# Tuning an antibody against an S24/S26 peptidase domain

The surface this antibody covers is mostly strands and loops, where nonpolar side chains lie among charged and amide groups. It belongs to a peptidase S24/S26A/S26B/S26C domain-containing protein from Epsilonproteobacteria.

Target sequence: MDFEKIIEKIKDIISNEIGDRKVLNKDVANALNLTPENLSILKKRNKIPFKEIAFFCAKRKISINWLLFDQTIDSIADETEKFSQIRYFKDINASAGGGAINFDENYEILYIDKKIIDKNLDAINVIGDSMEPTLKDGNIIFIDRNDKNIINGGIFVISTNAGVFVKRLNLKSNGEIEIISDNSIYPKERVKPEEINVIGKVVGKLEI

Starting antibody Fv: VH: QITLKESGPTLVKPTQTLTLTCTVSGFSVTSWNVHWIRQPPGKALEWLGVIRANGGTSYNAAFMSRLTITKDNSKNQVVLTMNNMDPVDTATYYCARSDVMDSYFDYWGQGTLVTVSS VL: DIQMTQSPSSLSASVGDRVTITCKASQDIFILLAWYQQKPGKAPKLLIYDAKIRDTGVPDRFSGSGYGTDFTFTISSLQPEDIATYFCQQYKSKTLTFGQGTKLEIK

A model of the two together, with the target as the first chain:
């Protein structure tokens, strides 16, 4: 893939946003959430910032397959019907450490082609190593808030008195819930069902 | 079994302070948010505020000068305090539970009617 | 604050009828809308969240749709036990707001 060709397409896309003035490299950097310096380095190295491009496309209801590969998608009368919508809580992290986490108003809507994701999901960042090798620090995980039934061995986002975490869960025969870190250096925990809020099931990840 | 129950006085004089307690069972107030909502007779529901699982609060701007929500995690109780009550504050008061991510209410208390009159 | 406007204010229909209630938000609320049923003297009961997802145990005859500012709640075949007032509620903003309600009666 040629990043310079991708930049030309990005310029064409954002020209409608900027109006009649010429699109500058700094406008492309801003649209990709990069500094102009970092964009210049990536361009020289022909290193494609796939994460930033994916978010650029998702924010604008643009097919990433078209942007990267010139693949056409079907036209739609209502673009919302062709896209699933993801609340990305970019400043919210699932971690082993507790903290105040407020989900109100602190998210962006990402529009993902229904051929890729056919549900309205939520997305948060993983912090820490407690779910290695399954989930790594910096992964983005996708959550189905409508799937809260503990199926043994499933990965869930949970809320406890210590904060918000991503863990593997087992429902034990005595009704207790076993909380498992996939990294074996972390001990298992058991809690009563009333001590835990299962927020939703992890159904995917983005690893970059 | 998940339940919420409001308790406190049903008659309050103008200018007095209202204190209501929401006692919950079947879930921990450290893992879910608890809200206070009121319904004046024959009128729409009005959201008053929330105390979150982490202890953080947010209030409706229309009430925030006279409204405080606190909780006792060990007793699973959420307390609404509302100063300077007025006859227009006559309403059924509910506590309700929400997830930490989304503020829709899957469980409600039965409500308690609070009348404000001389 | 985001204002929620329901229509109609009251509605009378026969058993087996299809009933439709609309809710309009003053601002874009994405899909962040819930529908509640409230019977006289009772607390509201959650029926629908995220505009279209039924809560656990809610019969299939209840459905919701919509996105952005315009939302619809439907009872596909009205039953006698569906006599109630129905409310929408948005949870896009920090300050939560409710529609004024639609009182549903059986003819």
């Amino acid at each position: 893939m040629d990043f310079e060709k991708i930049i030309e397409k990005i310029k064409d896309i954002i020209s409608n946003e900027i109006g009649d003035r010429k699109v500058l490299n700094k406008d492309v950097a801003n649209a990709l959430n990069l500094t102009p310096e970092n964009l210049s380095i990536l361009k020289k190295r022909n290193k494609i910032p796939f994460k930033e491009i994916a978010f650029f496309c998702a924010k604008r209801k643009i097919s990433i397959n078209w942007l990267l590969f010139d693949q056409t998608i079907d036209s739609i009368a209502d673009e919302t019907e062709k896209f699933s919508q993801i609340r990305y809580f970019k400043d919210i992290n699932a971690s082993a450490g507790g903290g105040a986490i407020n989900f109100d108003e602190n998210y962006e809507i990402l529009y993902i082609d229904k051929k890729i994701i056919d549900k309205n999901l939520d997305a948060i960042n993983v912090i820490g190593d407690s779910m290695e090798p399954t989930l790594k620090d910096g992964n983005i995980i996708f959550i189905d808030r409508n799937d809260k039934n503990i199926i043994n061995g499933g990965i869930f986002v949970i809320s406890t008195n210590a904060g918000v975490f991503v863990k593997r869960l087992n429902l034990k025969s005595n009704g207790e819930i076993e909380i498992i870190s996939d990294n074996s250096i972390y001990p298992k925990e058991r809690v009563k069902p009333e001590e835990i809020n299962v927020i939703g099931k992890v159904v995917g990840k983005l690893e970059i | 079994q998940i339940t919420l129950k409001e308790s406190g006085p049903t008659l309050v004089k103008p200018t007095q302070t209202l204190t209501l307690t929401c006692t919950v069972s079947g879930f921990s107030v450290t893992s879910w948010n608890v809200h206070w909502i009121r319904q004046p007779p024959g009128k729409a529901l009005e959201w008053l505020g929330v105390i979150r699982a982490n202890g953080g609060t947010s209030y409706n701007a229309a009430f925030m000068s006279r409204l405080t929500i606190t909780k006792d995690n060990s007793k699973n109780q959420v307390v609404l305090t509302m100063n300077n009550m007025d006859p227009v504050d006559t309403a059924t008061y509910y506590c309700a539970r929400s997830d930490v991510m989304d503020s829709y209410f899957d469980y409600w208390g039965q409500g308690t009617l609070v009348t404000v009159s001389s | 604050d985001i204002q929620m406007t329901q229509s109609p204010s009251s509605l009378s229909a026969s058993v087996g009828d299809r009933v439709t209630i609309t809710c309009k938000a003053s601002q874009d609320i994405f899909i962040l809308l819930a529908w509640y049923q409230q019977k006289p003297g009772k607390a509201p009961k959650l029926l629908i969240y995220d505009a279209k997802i039924r809560d656990t145990g809610v019969p299939d005859r209840f459905s919701g749709s919509g996105y952005g500012t315009d939302f619809t709640f439907t009872i596909s075949s009205l039953q006698p036990e569906d006599i109630a007032t129905y409310f929408c509620q948005q949870y896009k903003s920090k300050t939560l707001t409710f529609g004024q309600g639609t009182k549903l009666e059986i003819k």

However believable they look, all structures and binding effects here are computed, not measured. Numbering runs sequentially along each chain. Antibody residues are marked heavy or light, and unmarked residues are the target's. Each round alters the parent, the best design so far.

## Heavy-chain loops around N161 and N197

Heavy T30 rests against N161, so what does heavy T30F do? Predicted binding is essentially unchanged, and the parent stays. The ring meets the same asparagine, apparently gaining little from its size.

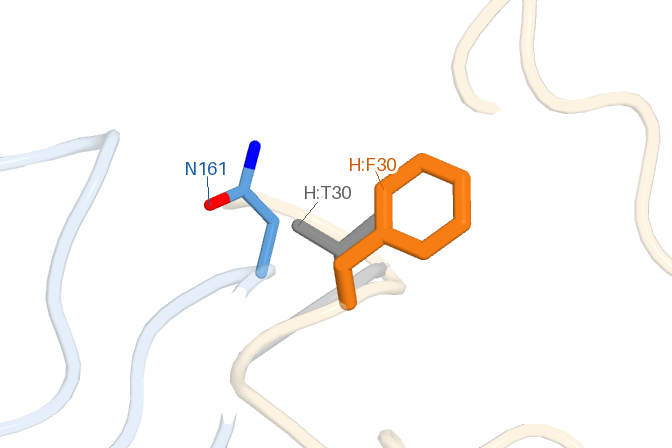
Heavy T30F beside N161, with the old side chain gray, the new one orange and target residues blue. Here and below, any dashes link polar atoms that lie close in one sampled model; the text counts only contacts that most of the models share.

Heavy D99 forms a salt bridge with K148 and a hydrogen bond with N197; how does heavy D99H fare? Predicted affinity decreases sharply, so aspartate stays. The variant cannot be placed reliably, but a mostly neutral histidine would likely forfeit the attraction to lysine.

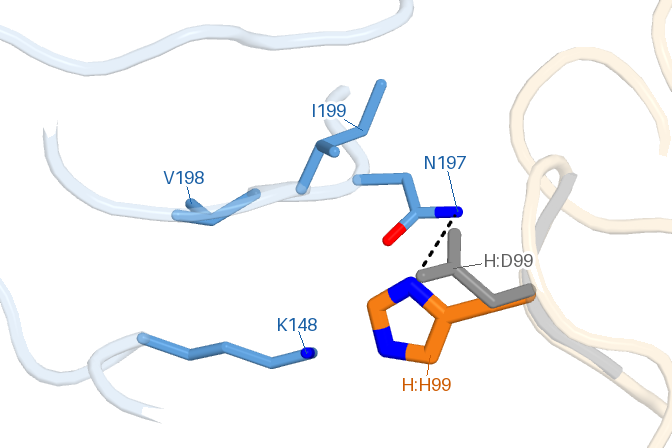
Heavy D99H with K148, N197, V198 and I199.

What about heavy S31V, where serine hydrogen-bonds to the backbones of S159 and E195 and, through its own backbone, to N197? The modelled interaction gets stronger, and this becomes the parent. Valine makes a backbone hydrogen bond to S159 and nestles among S159, T160, E195, I196 and N197. That packing seems to outweigh the lost polar bonds.

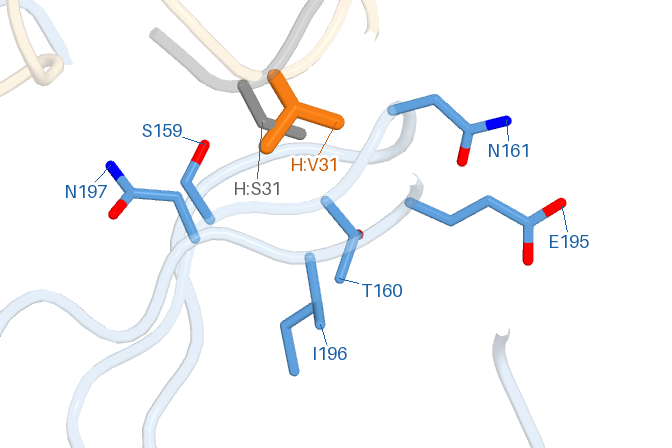
Heavy S31V among S159, T160, E195, I196 and N197.

What follows when heavy V31L replaces that valine and light F30N removes a ring lying against Q85, R87, I109 and N120? The pair is predicted to weaken binding greatly and is dropped. No dependable structure emerges. Leucine may fit poorly, but either change could be responsible.

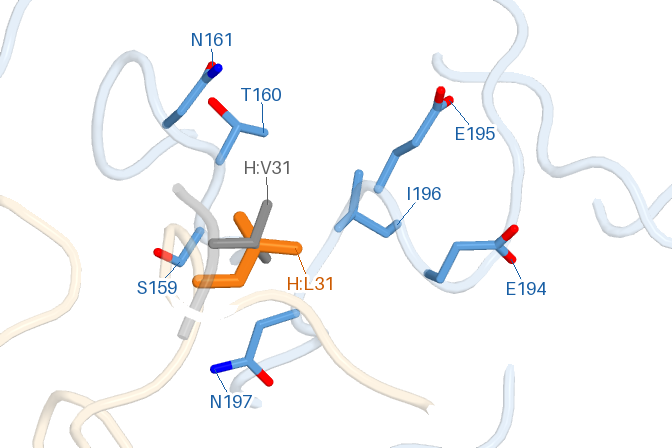
Heavy V31L near S159, T160, E195 and N197.

## The light-chain edge and heavy CDR3

How does light F30S, which removes the same ring from Q85, R87, I109 and N120, compare? Predicted affinity holds about level, and the parent is retained. Serine still touches I109 and hydrogen-bonds to Q85, while light I31 picks up N120, which may compensate.

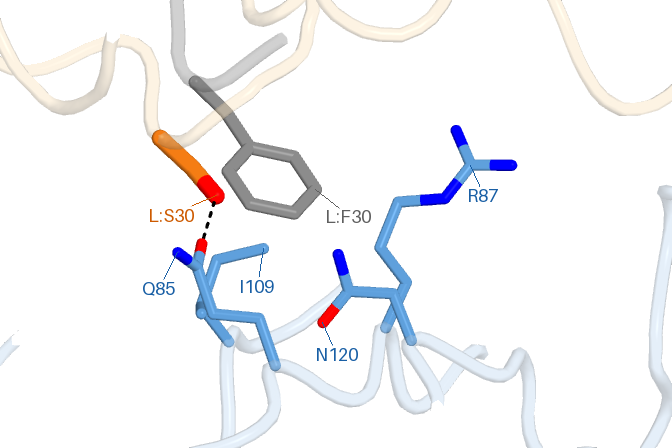
Light F30S with Q85, R87, I109 and N120.

Heavy V100 leans on F103 and light Y49 grazes N146; what comes of heavy V100I/light Y49T? Predicted binding is improved, and both changes carry forward. Isoleucine keeps F103 and reaches S159 and I199, while threonine has no lasting target contact. Fuller nonpolar packing may help, though this round cannot separate the two effects.

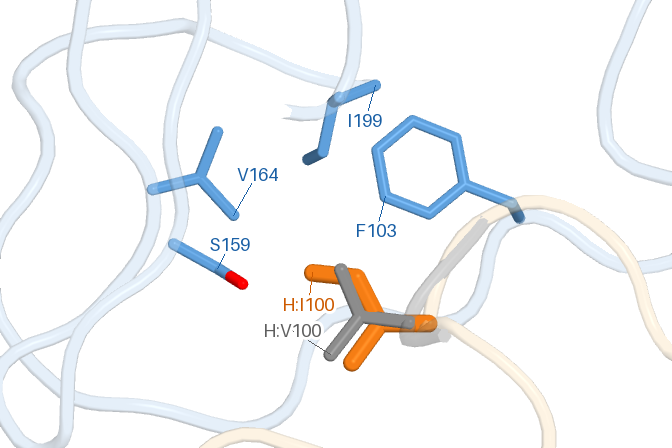
Heavy V100I with F103, S159, V164 and I199.

With that isoleucine against F103, S159 and I199, does heavy I100L make a difference? Hardly any in predicted binding, so isoleucine remains. Leucine loses S159 but holds F103 and I199, suggesting that this patch accepts either branching pattern.

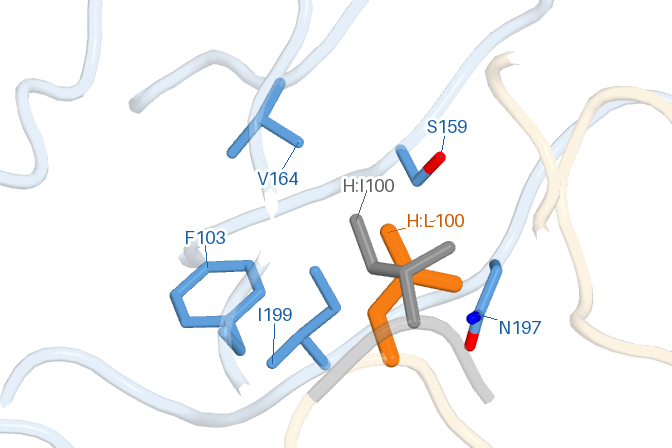
Heavy I100L near F103, S159 and I199.

Heavy M101 lies among F89, F103, D122, R145 and I199, and light F30 against Q85, R87 and I109. What does heavy M101Y/light F30Y bring? The modelled interaction gets weaker, and neither is kept. Heavy Y101 retains those neighbours and hydrogen-bonds to D122, while light Y30 bonds to the Q85 backbone but leaves I109. The new bonds may not repay the cost of taking hydroxyls out of water.

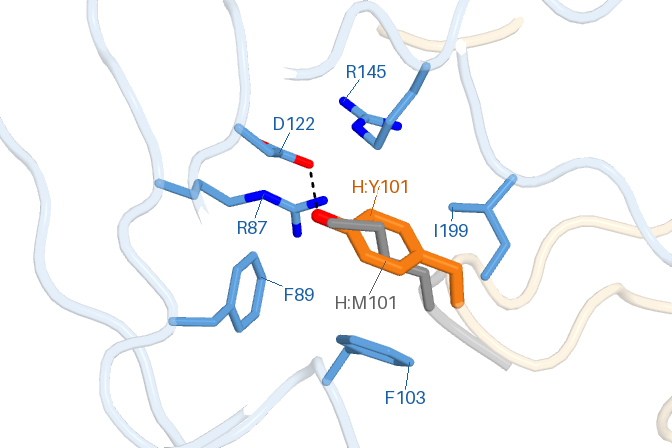
Heavy M101Y among F89, F103, D122, R145 and I199.

Heavy D102 forms salt bridges with R87 and R145, so what happens with heavy D102S? Predicted affinity increases, giving a new parent. Serine and the heavy M101 backbone both hydrogen-bond to R87, and light D50 gains a bond to N146, although some contacts elsewhere lapse. The aspartate sits near D122 in the starting model, so relief of charge repulsion is one possible reason.

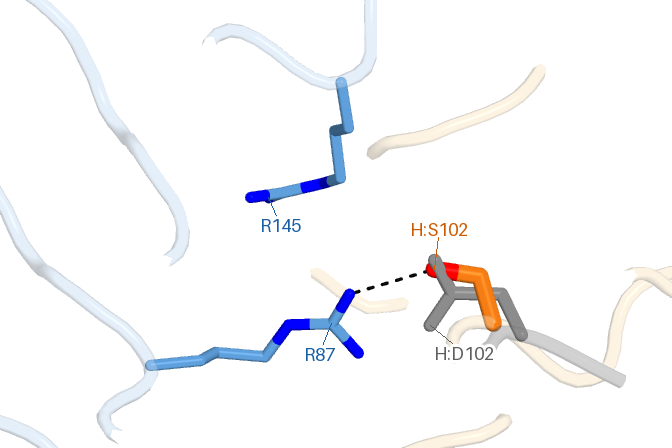
Heavy D102S with R87 and R145.

## The heavy and light flanks

Heavy S28 only brushes E194; how does heavy S28R perform? Predicted binding is about the same, and serine stays. Arginine makes a backbone-to-backbone hydrogen bond with E194 but no salt bridge, so its charge appears unused.

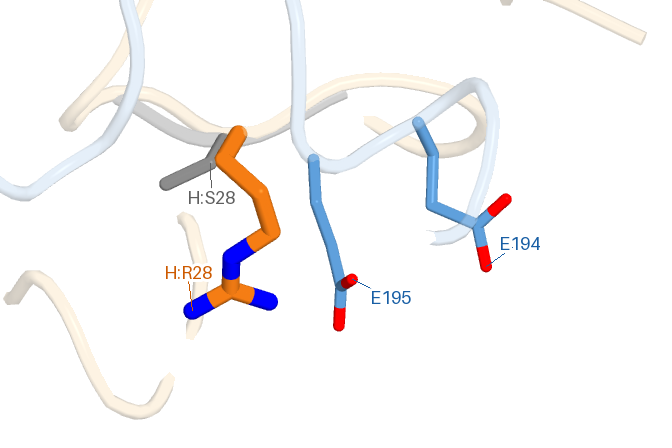
Heavy S28R beside E194 and E195.

Light F30 now contacts Q85, I109 and N120, and light T49 skims N146. Where does light F30H/T49Y lead? Predicted binding is reduced, and the parent stands. Histidine touches I109 and hydrogen-bonds to Y111. Tyrosine bonds to N146 while light D50 loses its own bond there, possibly a poor exchange.

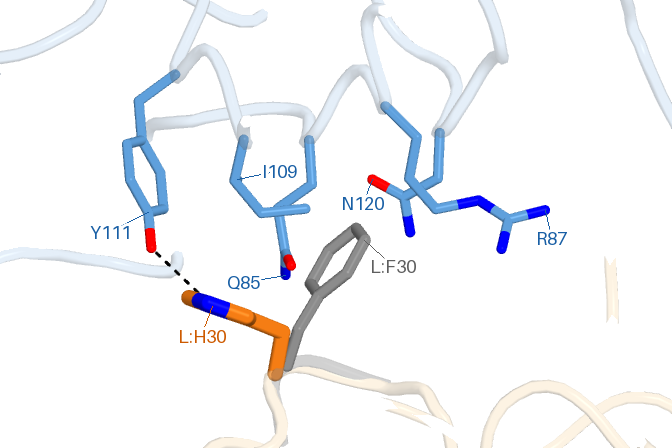
Light F30H with Q85, I109, Y111 and N120.

And heavy T30Y, at the threonine resting on N161? It is predicted to weaken binding and is set aside. Tyrosine still meets N161, but heavy V31 trades its S159 bond for one to N197 and loses I196. Phenylalanine is tolerated in an earlier parent, so the hydroxyl or the altered surroundings may matter more than bulk.

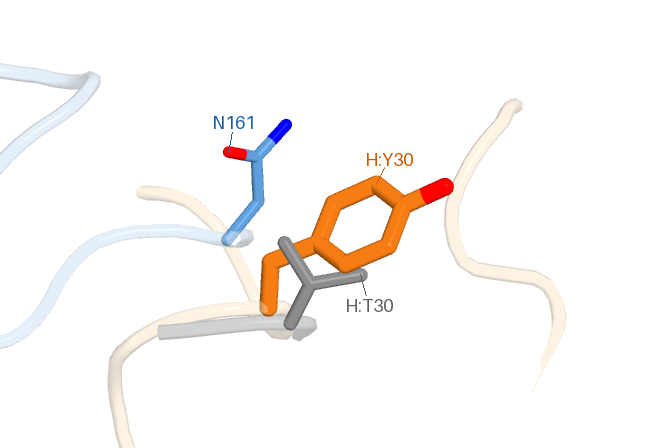
Heavy T30Y beside N161.

Heavy V31 bonds to S159 and sits against T160, I196 and N197, while heavy N54 just reaches F103. What does heavy V31I/N54S do? The modelled interaction is about as strong as before, and the parent is kept. Isoleucine contacts T160, N161, E195 and I196, and serine lightly touches N102 and F103. Branched like valine, isoleucine plausibly serves the same role.

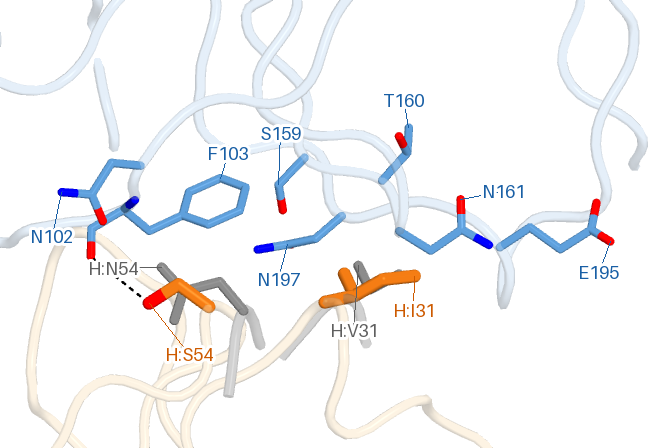
Heavy V31I/N54S with N102, F103, T160, N161 and E195.

## Around R145, K148 and I109

Light D50 pairs with R145 and hydrogen-bonds to N146. What if it changes along with the valine by T160, I196 and N197, in heavy V31N/light D50Y? Predicted affinity decreases steeply, and both are discarded. The antibody shifts on the target. Asparagine bonds to the N161 and E195 backbones, while tyrosine merely rests on R145. The lost salt bridge and reduced packing at heavy 31 may both contribute.

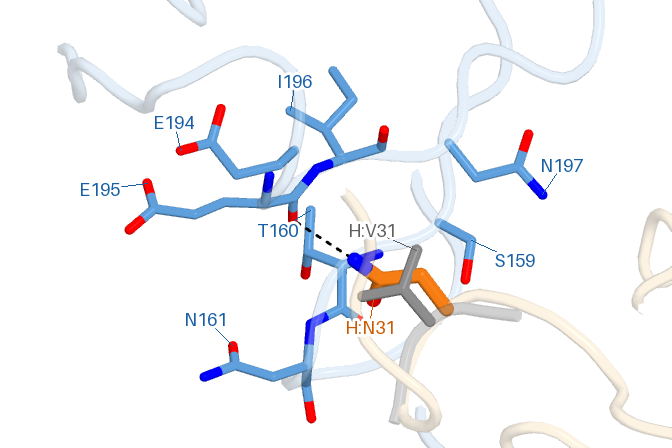
Heavy V31N near T160, N161, E195 and N197.

How does heavy D99F/light T49S fare, replacing the partner of K148 and the threonine that skims N146? The modelled interaction gets much weaker, so the parent remains. No trustworthy placement is found. As with heavy D99H, losing the negative charge is the likely cause, though the light change is not tested alone.

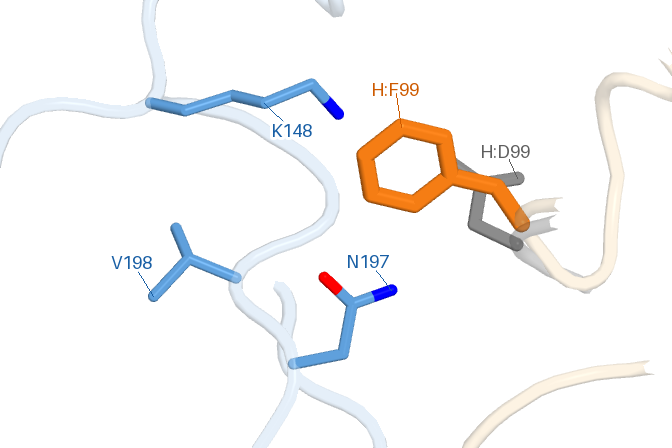
Heavy D99F laid onto the parent's pose, with K148, N197 and V198.

What does light F30H do by itself, replacing the ring against Q85, I109 and N120? Predicted binding is practically unchanged, and phenylalanine stays. Histidine again touches I109 and bonds to Y111. This points to light T49Y, alone or in combination, as the source of the loss with light F30H/T49Y.

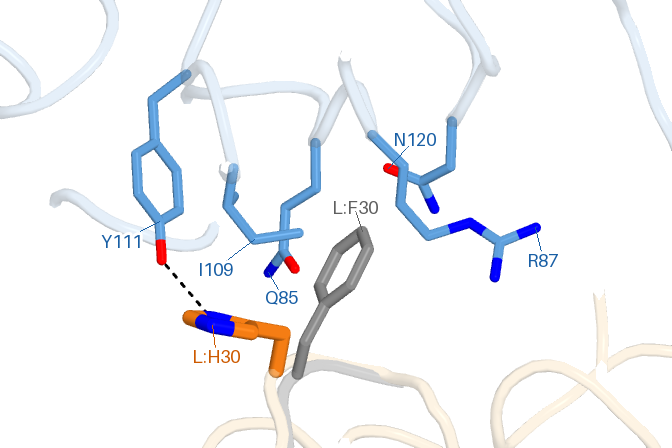
Light F30H among Q85, R87, I109, Y111 and N120.

## The whole interface

The best design carries heavy S31V/V100I/D102S and light Y49T. Its predicted binding is greatly improved over the start, and its interface is modelled with confidence.

Final sequence: VH: QITLKESGPTLVKPTQTLTLTCTVSGFSVTVWNVHWIRQPPGKALEWLGVIRANGGTSYNAAFMSRLTITKDNSKNQVVLTMNNMDPVDTATYYCARSDIMSSYFDYWGQGTLVTVSS VL: DIQMTQSPSSLSASVGDRVTITCKASQDIFILLAWYQQKPGKAPKLLITDAKIRDTGVPDRFSGSGYGTDFTFTISSLQPEDIATYFCQQYKSKTLTFGQGTKLEIK

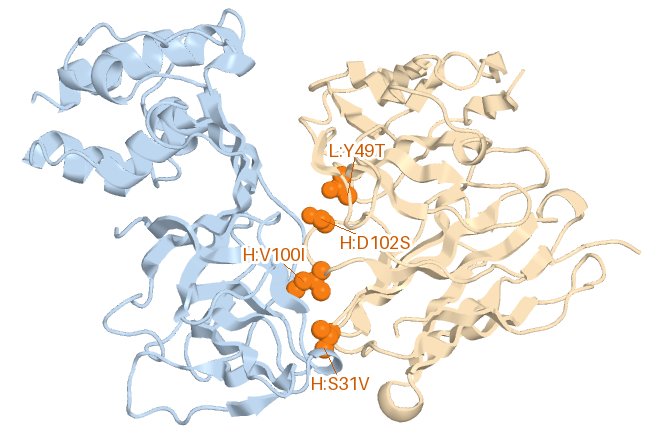
The final complex, with the target pale blue, the antibody pale orange and changed side chains as orange spheres.

The predictions favor a nonpolar core: valine or isoleucine at heavy 31 against T160 and I196, isoleucine or leucine at heavy 100 by I199, and the retained heavy M101 by F89. They favor aspartate at heavy 99 facing K148, and probably at light 50 facing R145, but a small neutral serine at heavy 102. Light 30 tolerates phenylalanine, serine or histidine.

They argue against removing the acid at heavy 99, against tyrosine at heavy 30 and probably light 49, and against assuming that an extra hydrogen bond or salt bridge must help. Leucine or asparagine at heavy 31 and tyrosine at heavy 101 also deserve caution, though each appears only alongside another change.